Target, enamine/imine deaminase: MNIQGVSTQPDPYAPYLLSQAIKTGPFVFVSGQAGYDDNGKIVDGGFAAQGEQAFLNLKRALTAAGSSLDKVVKVTIFVTDMGQFNDVVDLRRRHFSVPYPADSIVEIKALYTPDAMIEIEAIALTSDSD

Starting design, a 71-residue minibinder: MSLVLSKEEVEALRREARRSFDRKLRRLRAVGLDGEEYEEEAANIARQFADDMEYVRVMEEREERAERARQ

The site spans helices and loops of the target. The binder's first helix surrounds target Asp70 with polar side chains and rests against target Ser97, Val98 and Pro99. Its second helix meets target Tyr100, hydrogen-bonds to the backbone around target Arg94 and forms a salt bridge with target Lys59. All structures and effects here are predicted, and none rests on a binding measurement.

Each variant is made from the parent, the best design so far. Residues belong to the binder unless marked as the target's.

Arg23→His and Arg62→Met come first. Arg23 bonds to target Ser68 and Asp70, while Arg62 has no lasting contact. Put simply, the edited binder is predicted to stick about as tightly as before, and the parent stays. His23 only rests on target Asp70, and Arg27 loses its salt bridge there. Arg19 picks up the bonds Arg23 had, which probably compensates.

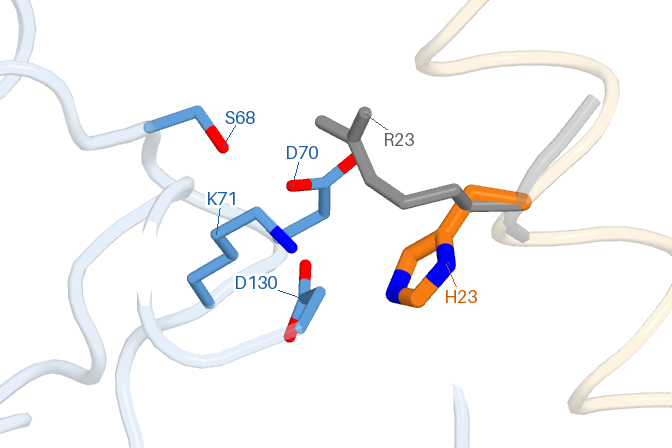
Arg23→His beside target Ser68, Asp70 and Lys71, with the old side chain gray, the new one orange and target residues blue. The close-ups each come from a single predicted structure, whose polar contacts are dashed; the text goes by what most predictions agree on, which may be fewer bonds.

Lys24→Arg, Glu41→Tyr and Tyr55→Gln span both helices. Lys24 lies against target Asp70 and Ser97, Glu41 lies against target Val98 and hydrogen-bonds to target Tyr100, and Tyr55 grazes target Arg60. Of the two designs, the better predicted binder is the parent. Arg24 adds hydrogen bonds to target His95 and Ser97, and Gln55 grazes target Lys59. Tyr41 keeps the packing but drops the hydrogen bond, which may outweigh the gains.

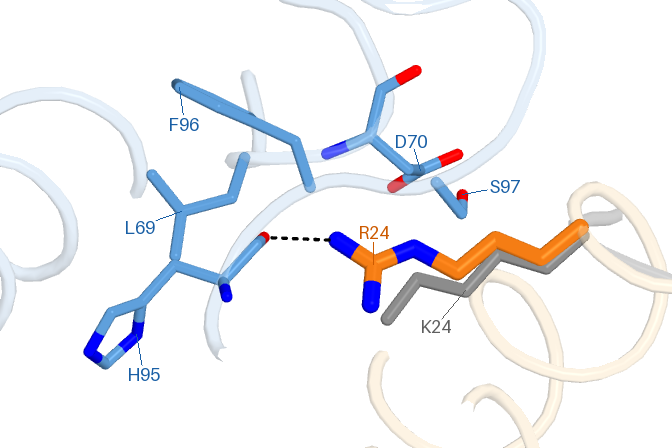
Lys24→Arg among target Asp70, His95, Phe96 and Ser97.

Leu25→Met and Ala46→Arg alter residues with no lasting hold on the target. As a result, predicted affinity is essentially neither gained nor lost, and neither edit is kept. The new side chains also find no partner, which likely explains the tie.

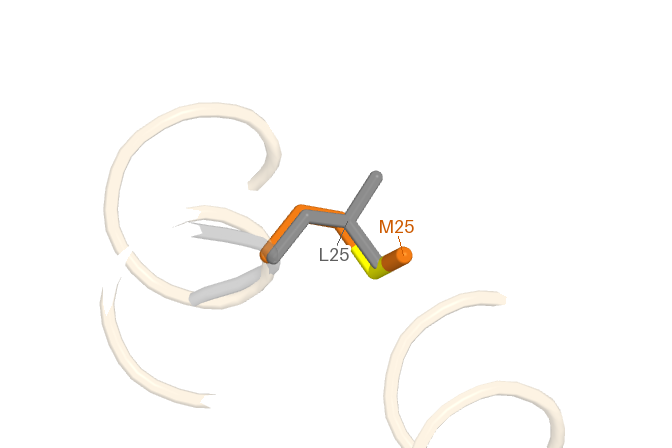
Leu25→Met, with no target residue near enough to draw.

Glu16→Lys reverses a charge near target Asp70, and Glu41→Trp replaces the partner of target Val98 and Tyr100. Built from the parent, this variant is predicted to be much the weaker binder. It cannot be placed reliably on the target, so contacts offer no explanation.

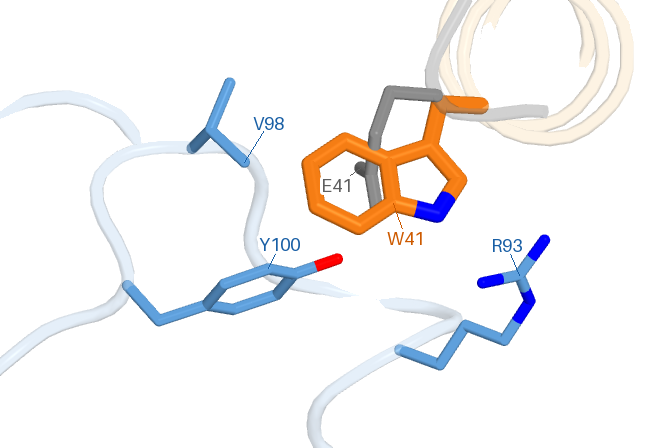
Glu41→Trp with target Arg93, Val98 and Tyr100.

Lys24→Tyr and Glu41→Tyr put rings where lysine meets target Asp70 and Ser97 and glutamate meets target Val98 and Tyr100. Predicted affinity stands below the parent's. Tyr24 adds contact with target Phe96 and a bond to the backbone of target Ser97, while Asn44 stops leaning on target Arg93. Tyr41 again lacks the hydrogen bond to target Tyr100, a plausible cost.

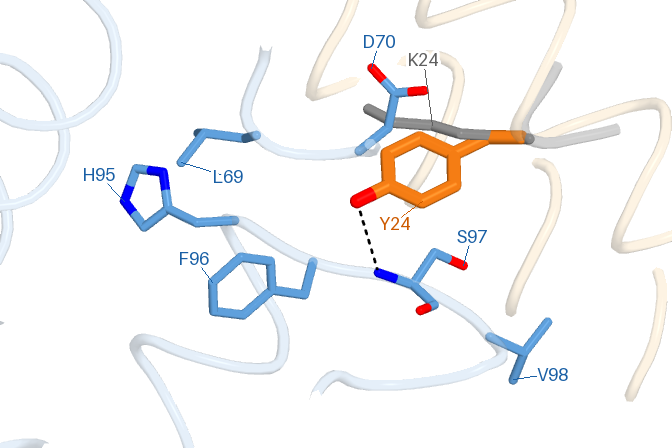
Lys24→Tyr near target Asp70, Phe96 and Ser97.

Ser2→Pro, Leu3→Ile and Glu9→Gln lie toward the N-terminus. Of the old residues only Leu3 reaches the site, brushing target Asp38 and Arg60. The edits are predicted to make the binder stick more tightly, and all three pass into the new parent. Pro2 settles against target Asp38 and Ile3 against target Thr8 and Arg60, while Gln9 stays free. Met1 now engages target Pro10 and Asp38, and Arg47 bonds to the backbone of target Arg94. Rigid proline and branched isoleucine may steady the tail on the target, though their shares cannot be separated.

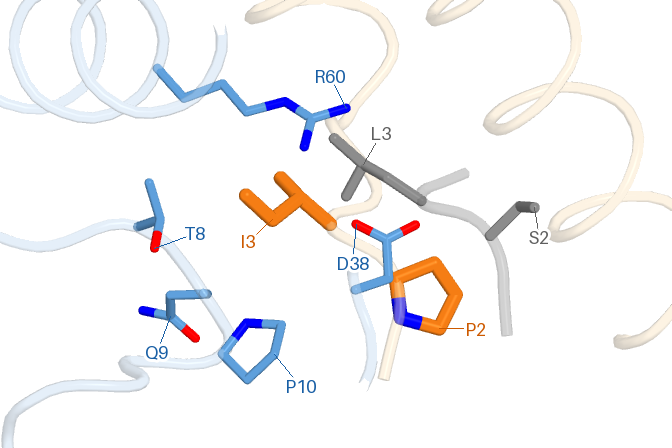
Leu3→Ile and Ser2→Pro with target Thr8, Pro10, Asp38 and Arg60.

Val4→His changes a residue that skims target Gln9, and Asn44→Gln lengthens one that bonds to the backbone of target Arg93 and Phe96. Between parent and variant, the parent is expected to bind better. His4 still only skims, while Gln44 loses the bond to target Phe96, and Arg47 and Gln48 lose bonds to the target backbone too. The longer amide probably fits this network poorly.

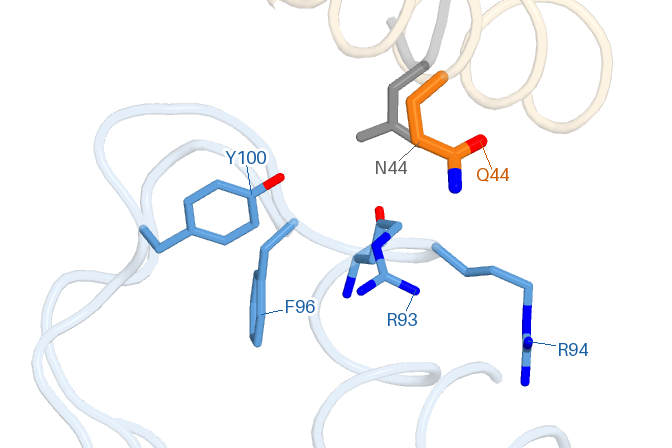
Asn44→Gln beside target Arg93, Arg94 and Phe96.

Ile3→His comes with Arg62→Tyr. Ile3 sits against target Thr8 and Arg60, and in this parent Arg62 forms a salt bridge with target Asp38. With these edits, predicted affinity is lost. His3 trades its packing for a bond to the backbone of target Gln9, Tyr62 finds no partner, and Met1 lets go. A looser tail or the missing salt bridge could be responsible.

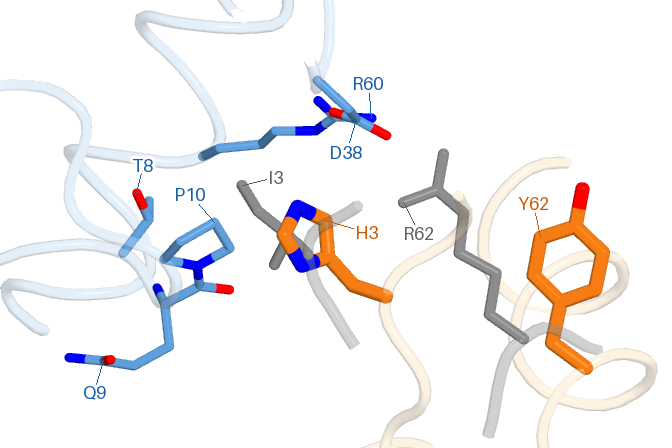
Ile3→His and Arg62→Tyr with target Thr8, Gln9, Asp38 and Arg60.

Glu16→Asp and Val31→Ala shorten two side chains. Glu16 now hydrogen-bonds to target Ser68, and Val31 leans on target Val98. The resulting variant is modelled as a weaker binder than its parent. Ala31 hardly reaches the target, and Asp16 loses contact, probably being too short for the hydrogen bond.

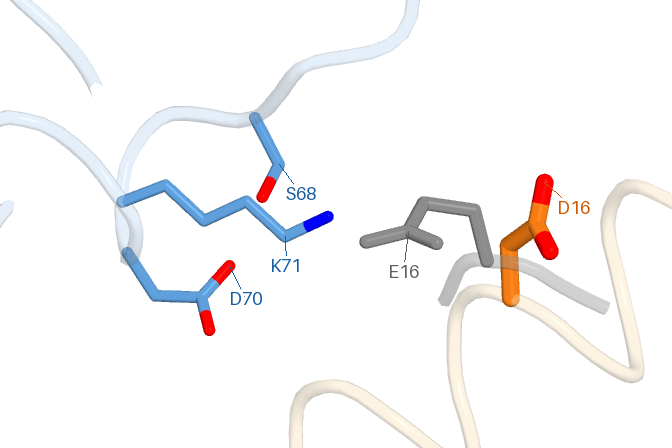
Glu16→Asp near target Ser68, Asp70 and Lys71.

Met1→Gly is paired with Val31→Ala. Met1 rests on target Pro10 and bonds backbone to backbone with target Asp38, while Val31 touches target Val98. Predicted affinity stands above the parent's, so this variant becomes the parent. Gly1 keeps the backbone bond, which needs no side chain, Ala31 makes only faint contact, and Glu41 loses a salt bridge to target Arg93. These contacts do not explain the gain, but the result points to Glu16→Asp as the likelier liability in the previous variant.

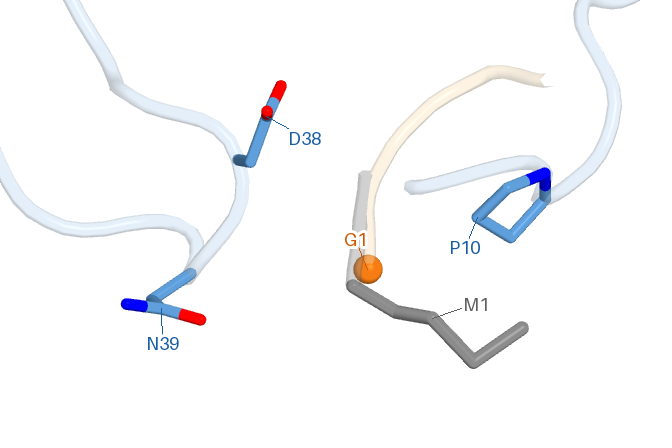
Met1→Gly beside target Pro10, Asp38 and Asn39.

Glu16→Asp returns with Glu60→Gln. Glu16 bonds to target Ser68, whereas Glu60 has no regular partner. In short, the pair is predicted to make the binder stick far less tightly. Asp16 touches target Ser68 without bonding, and Gln60 stays free. The binder shifts, gaining tail contacts but losing hydrogen bonds from Ser20 and Arg23, so glutamate's reach may help hold the first helix in place.

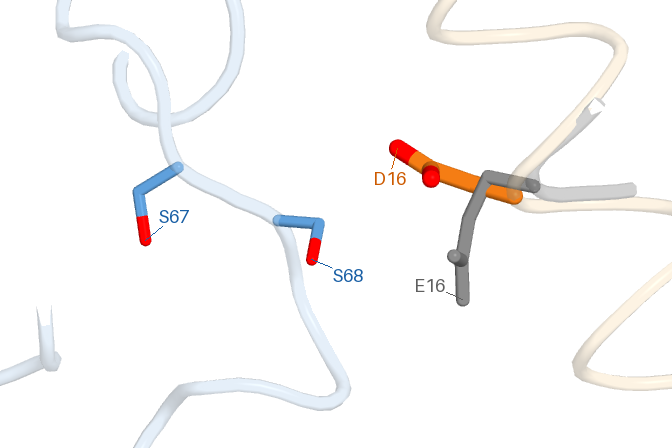
Glu16→Asp with target Ser67 and Ser68, the parent laid onto the variant's pose.

Val4→Thr, Glu16→Asp and Tyr55→Phe are made together. Val4 skims target Gln9, Glu16 bonds to target Ser68, and Tyr55 lies across target Leu56, Lys59 and Arg60, hydrogen-bonding to the arginine. Of the two designs, the parent is by far the better predicted binder. Thr4 gains bonds to target Gln9, but Asp16 disengages and Gly1 loses its backbone bond. Phe55 keeps the packing but has no hydroxyl to bond with. The lost hydrogen bonds probably outweigh the new ones.

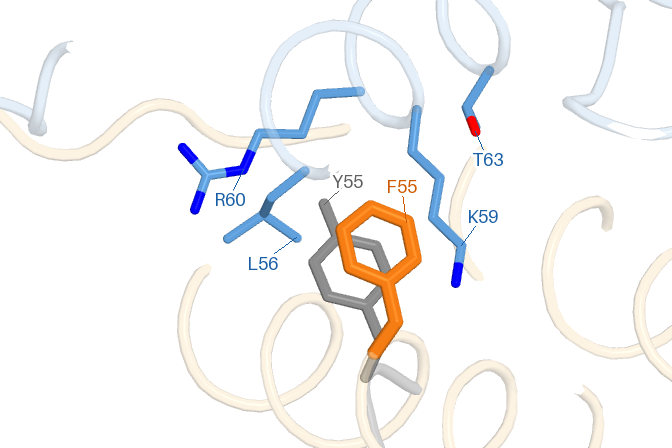
Tyr55→Phe against target Leu56, Lys59, Arg60 and Thr63.

Glu16→Arg and Lys24→Tyr replace the partner of target Ser68 and that of target Asp70 and Ser97. As a result, much predicted affinity is lost. Tyr24 adds contact with target Phe96, but Arg16 merely brushes target Thr63, Gly66 and Ser67. The binder moves, and Gly1 and Ile3 lose their holds. The bond to target Ser68 seems worth more than relief from the like charge of target Asp70.

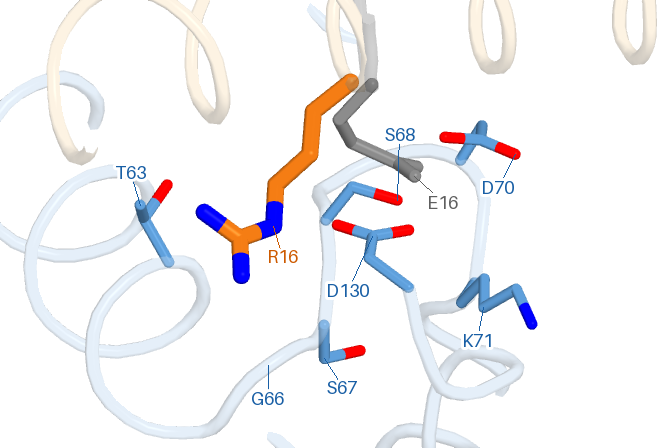
Glu16→Arg near target Thr63, Gly66, Ser67, Ser68 and Asp70.

Glu16→Arg, Asn44→Ser and Gln48→Lys change the residue bonded to target Ser68 and both amides that grip the backbone around target Arg93, Arg94 and Phe96. The variant so built is predicted to be far weaker than its parent. No dependable binding pose emerges, so disruption of the backbone bonds is only a possible cause.

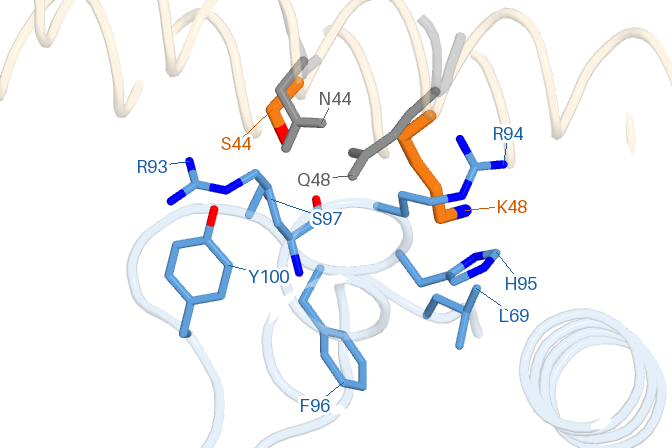
Gln48→Lys and Asn44→Ser with target Arg93, Arg94 and Phe96, the variant laid onto the parent's pose.

Glu41→Tyr and Asp52→Glu alter the contact with target Val98 and Tyr100 and the salt bridge to target Lys59. Computed affinity stands far below the parent's. Glu52 keeps the bridge, but Tyr41 lacks the hydrogen bond, Glu16 loses its own, and the tail rearranges. The longer acid may add to the cost of Tyr41 by nudging the binder.

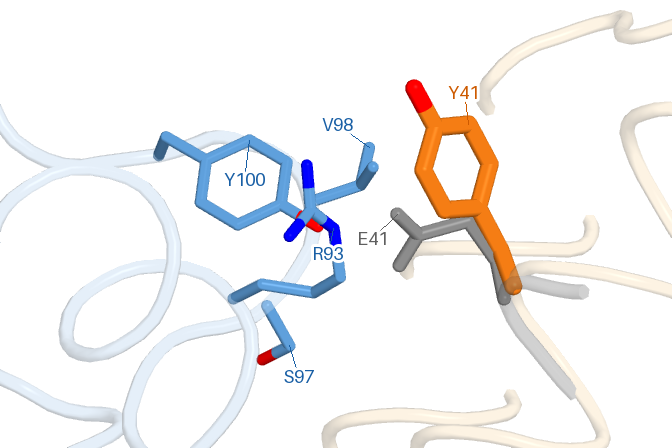
Glu41→Tyr beside target Arg93, Val98 and Tyr100.

Arg23→Lys, Lys24→Met and Asp52→Glu edit three charged residues. Arg23 bonds to target Ser68, Asp70 and Asp130, Lys24 lies against target Asp70 and Ser97, and Asp52 pairs with target Lys59. Put simply, the edited binder is expected to stick much less tightly. Glu52 keeps its pairing, but Lys23 turns to target Asp128 and Asp130, Met24 touches only target Ser97, and tail contacts are lost. A poorer grip on target Asp70 may contribute, even though Arg19 steps in.

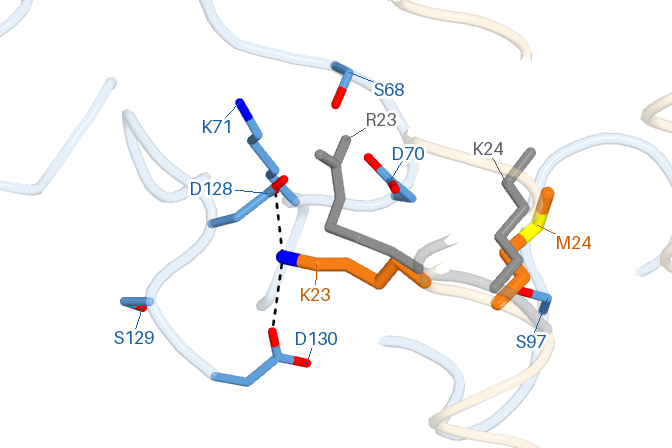
Arg23→Lys and Lys24→Met with target Asp70, Ser97, Asp128 and Asp130.

Ser20→Arg, Glu41→Leu and Tyr55→Phe replace residues that hydrogen-bond to target Asp70, Tyr100 and Arg60, respectively. Of parent and variant, the better predicted binder is the parent, by a wide margin. The binder sits differently, with Arg20 reaching target Arg94 and His95, close to the like charge of target Lys59. Leu41 loses contact and Phe55 keeps only its packing. Added bulk at position 20 and the missing hydrogen bonds are plausible causes.

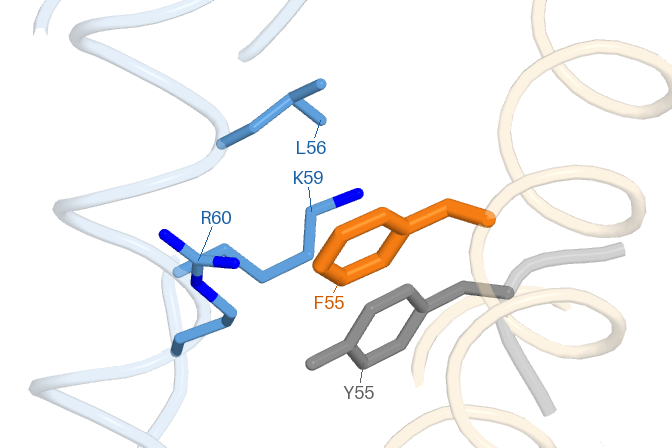
Tyr55→Phe with target Leu56, Lys59 and Arg60.

The best design carries Met1→Gly, Ser2→Pro, Leu3→Ile, Glu9→Gln and Val31→Ala, and is predicted to bind better than the start: GPIVLSKEQVEALRREARRSFDRKLRRLRAAGLDGEEYEEEAANIARQFADDMEYVRVMEEREERAERARQ

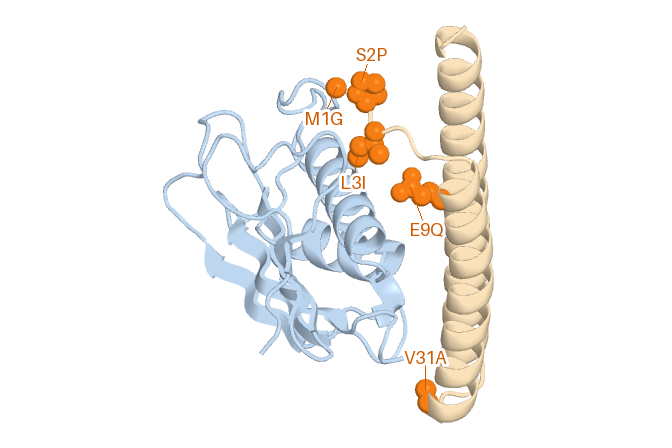
The final complex, with the target pale blue, the binder pale orange and side chains that differ from the start as orange spheres.

For this target, the predictions favor a closely fitted polar interface extended by an N-terminal tail, although no edit is tested alone. In the tail they favor Gly1 bonded to the backbone of target Asp38, then proline, then a branched hydrophobic residue against target Thr8 and Arg60. On the first helix they favor glutamate at 16 to reach target Ser68, with small Ser20 and basic Arg23, Lys24 and Arg27 around target Asp70. Leu28 covers target Val98, and position 31 can be small.

On the second helix, the predictions favor Glu41 bonded to target Tyr100, the amides Asn44 and Gln48 on the target backbone, Asp52 at target Lys59, Tyr55 with its hydroxyl at target Arg60, and Arg62 at target Asp38. They argue against shortening Glu16 or reversing its charge, replacing Lys24, placing aromatic or hydrophobic residues at 41, and lengthening Asn44 or Asp52.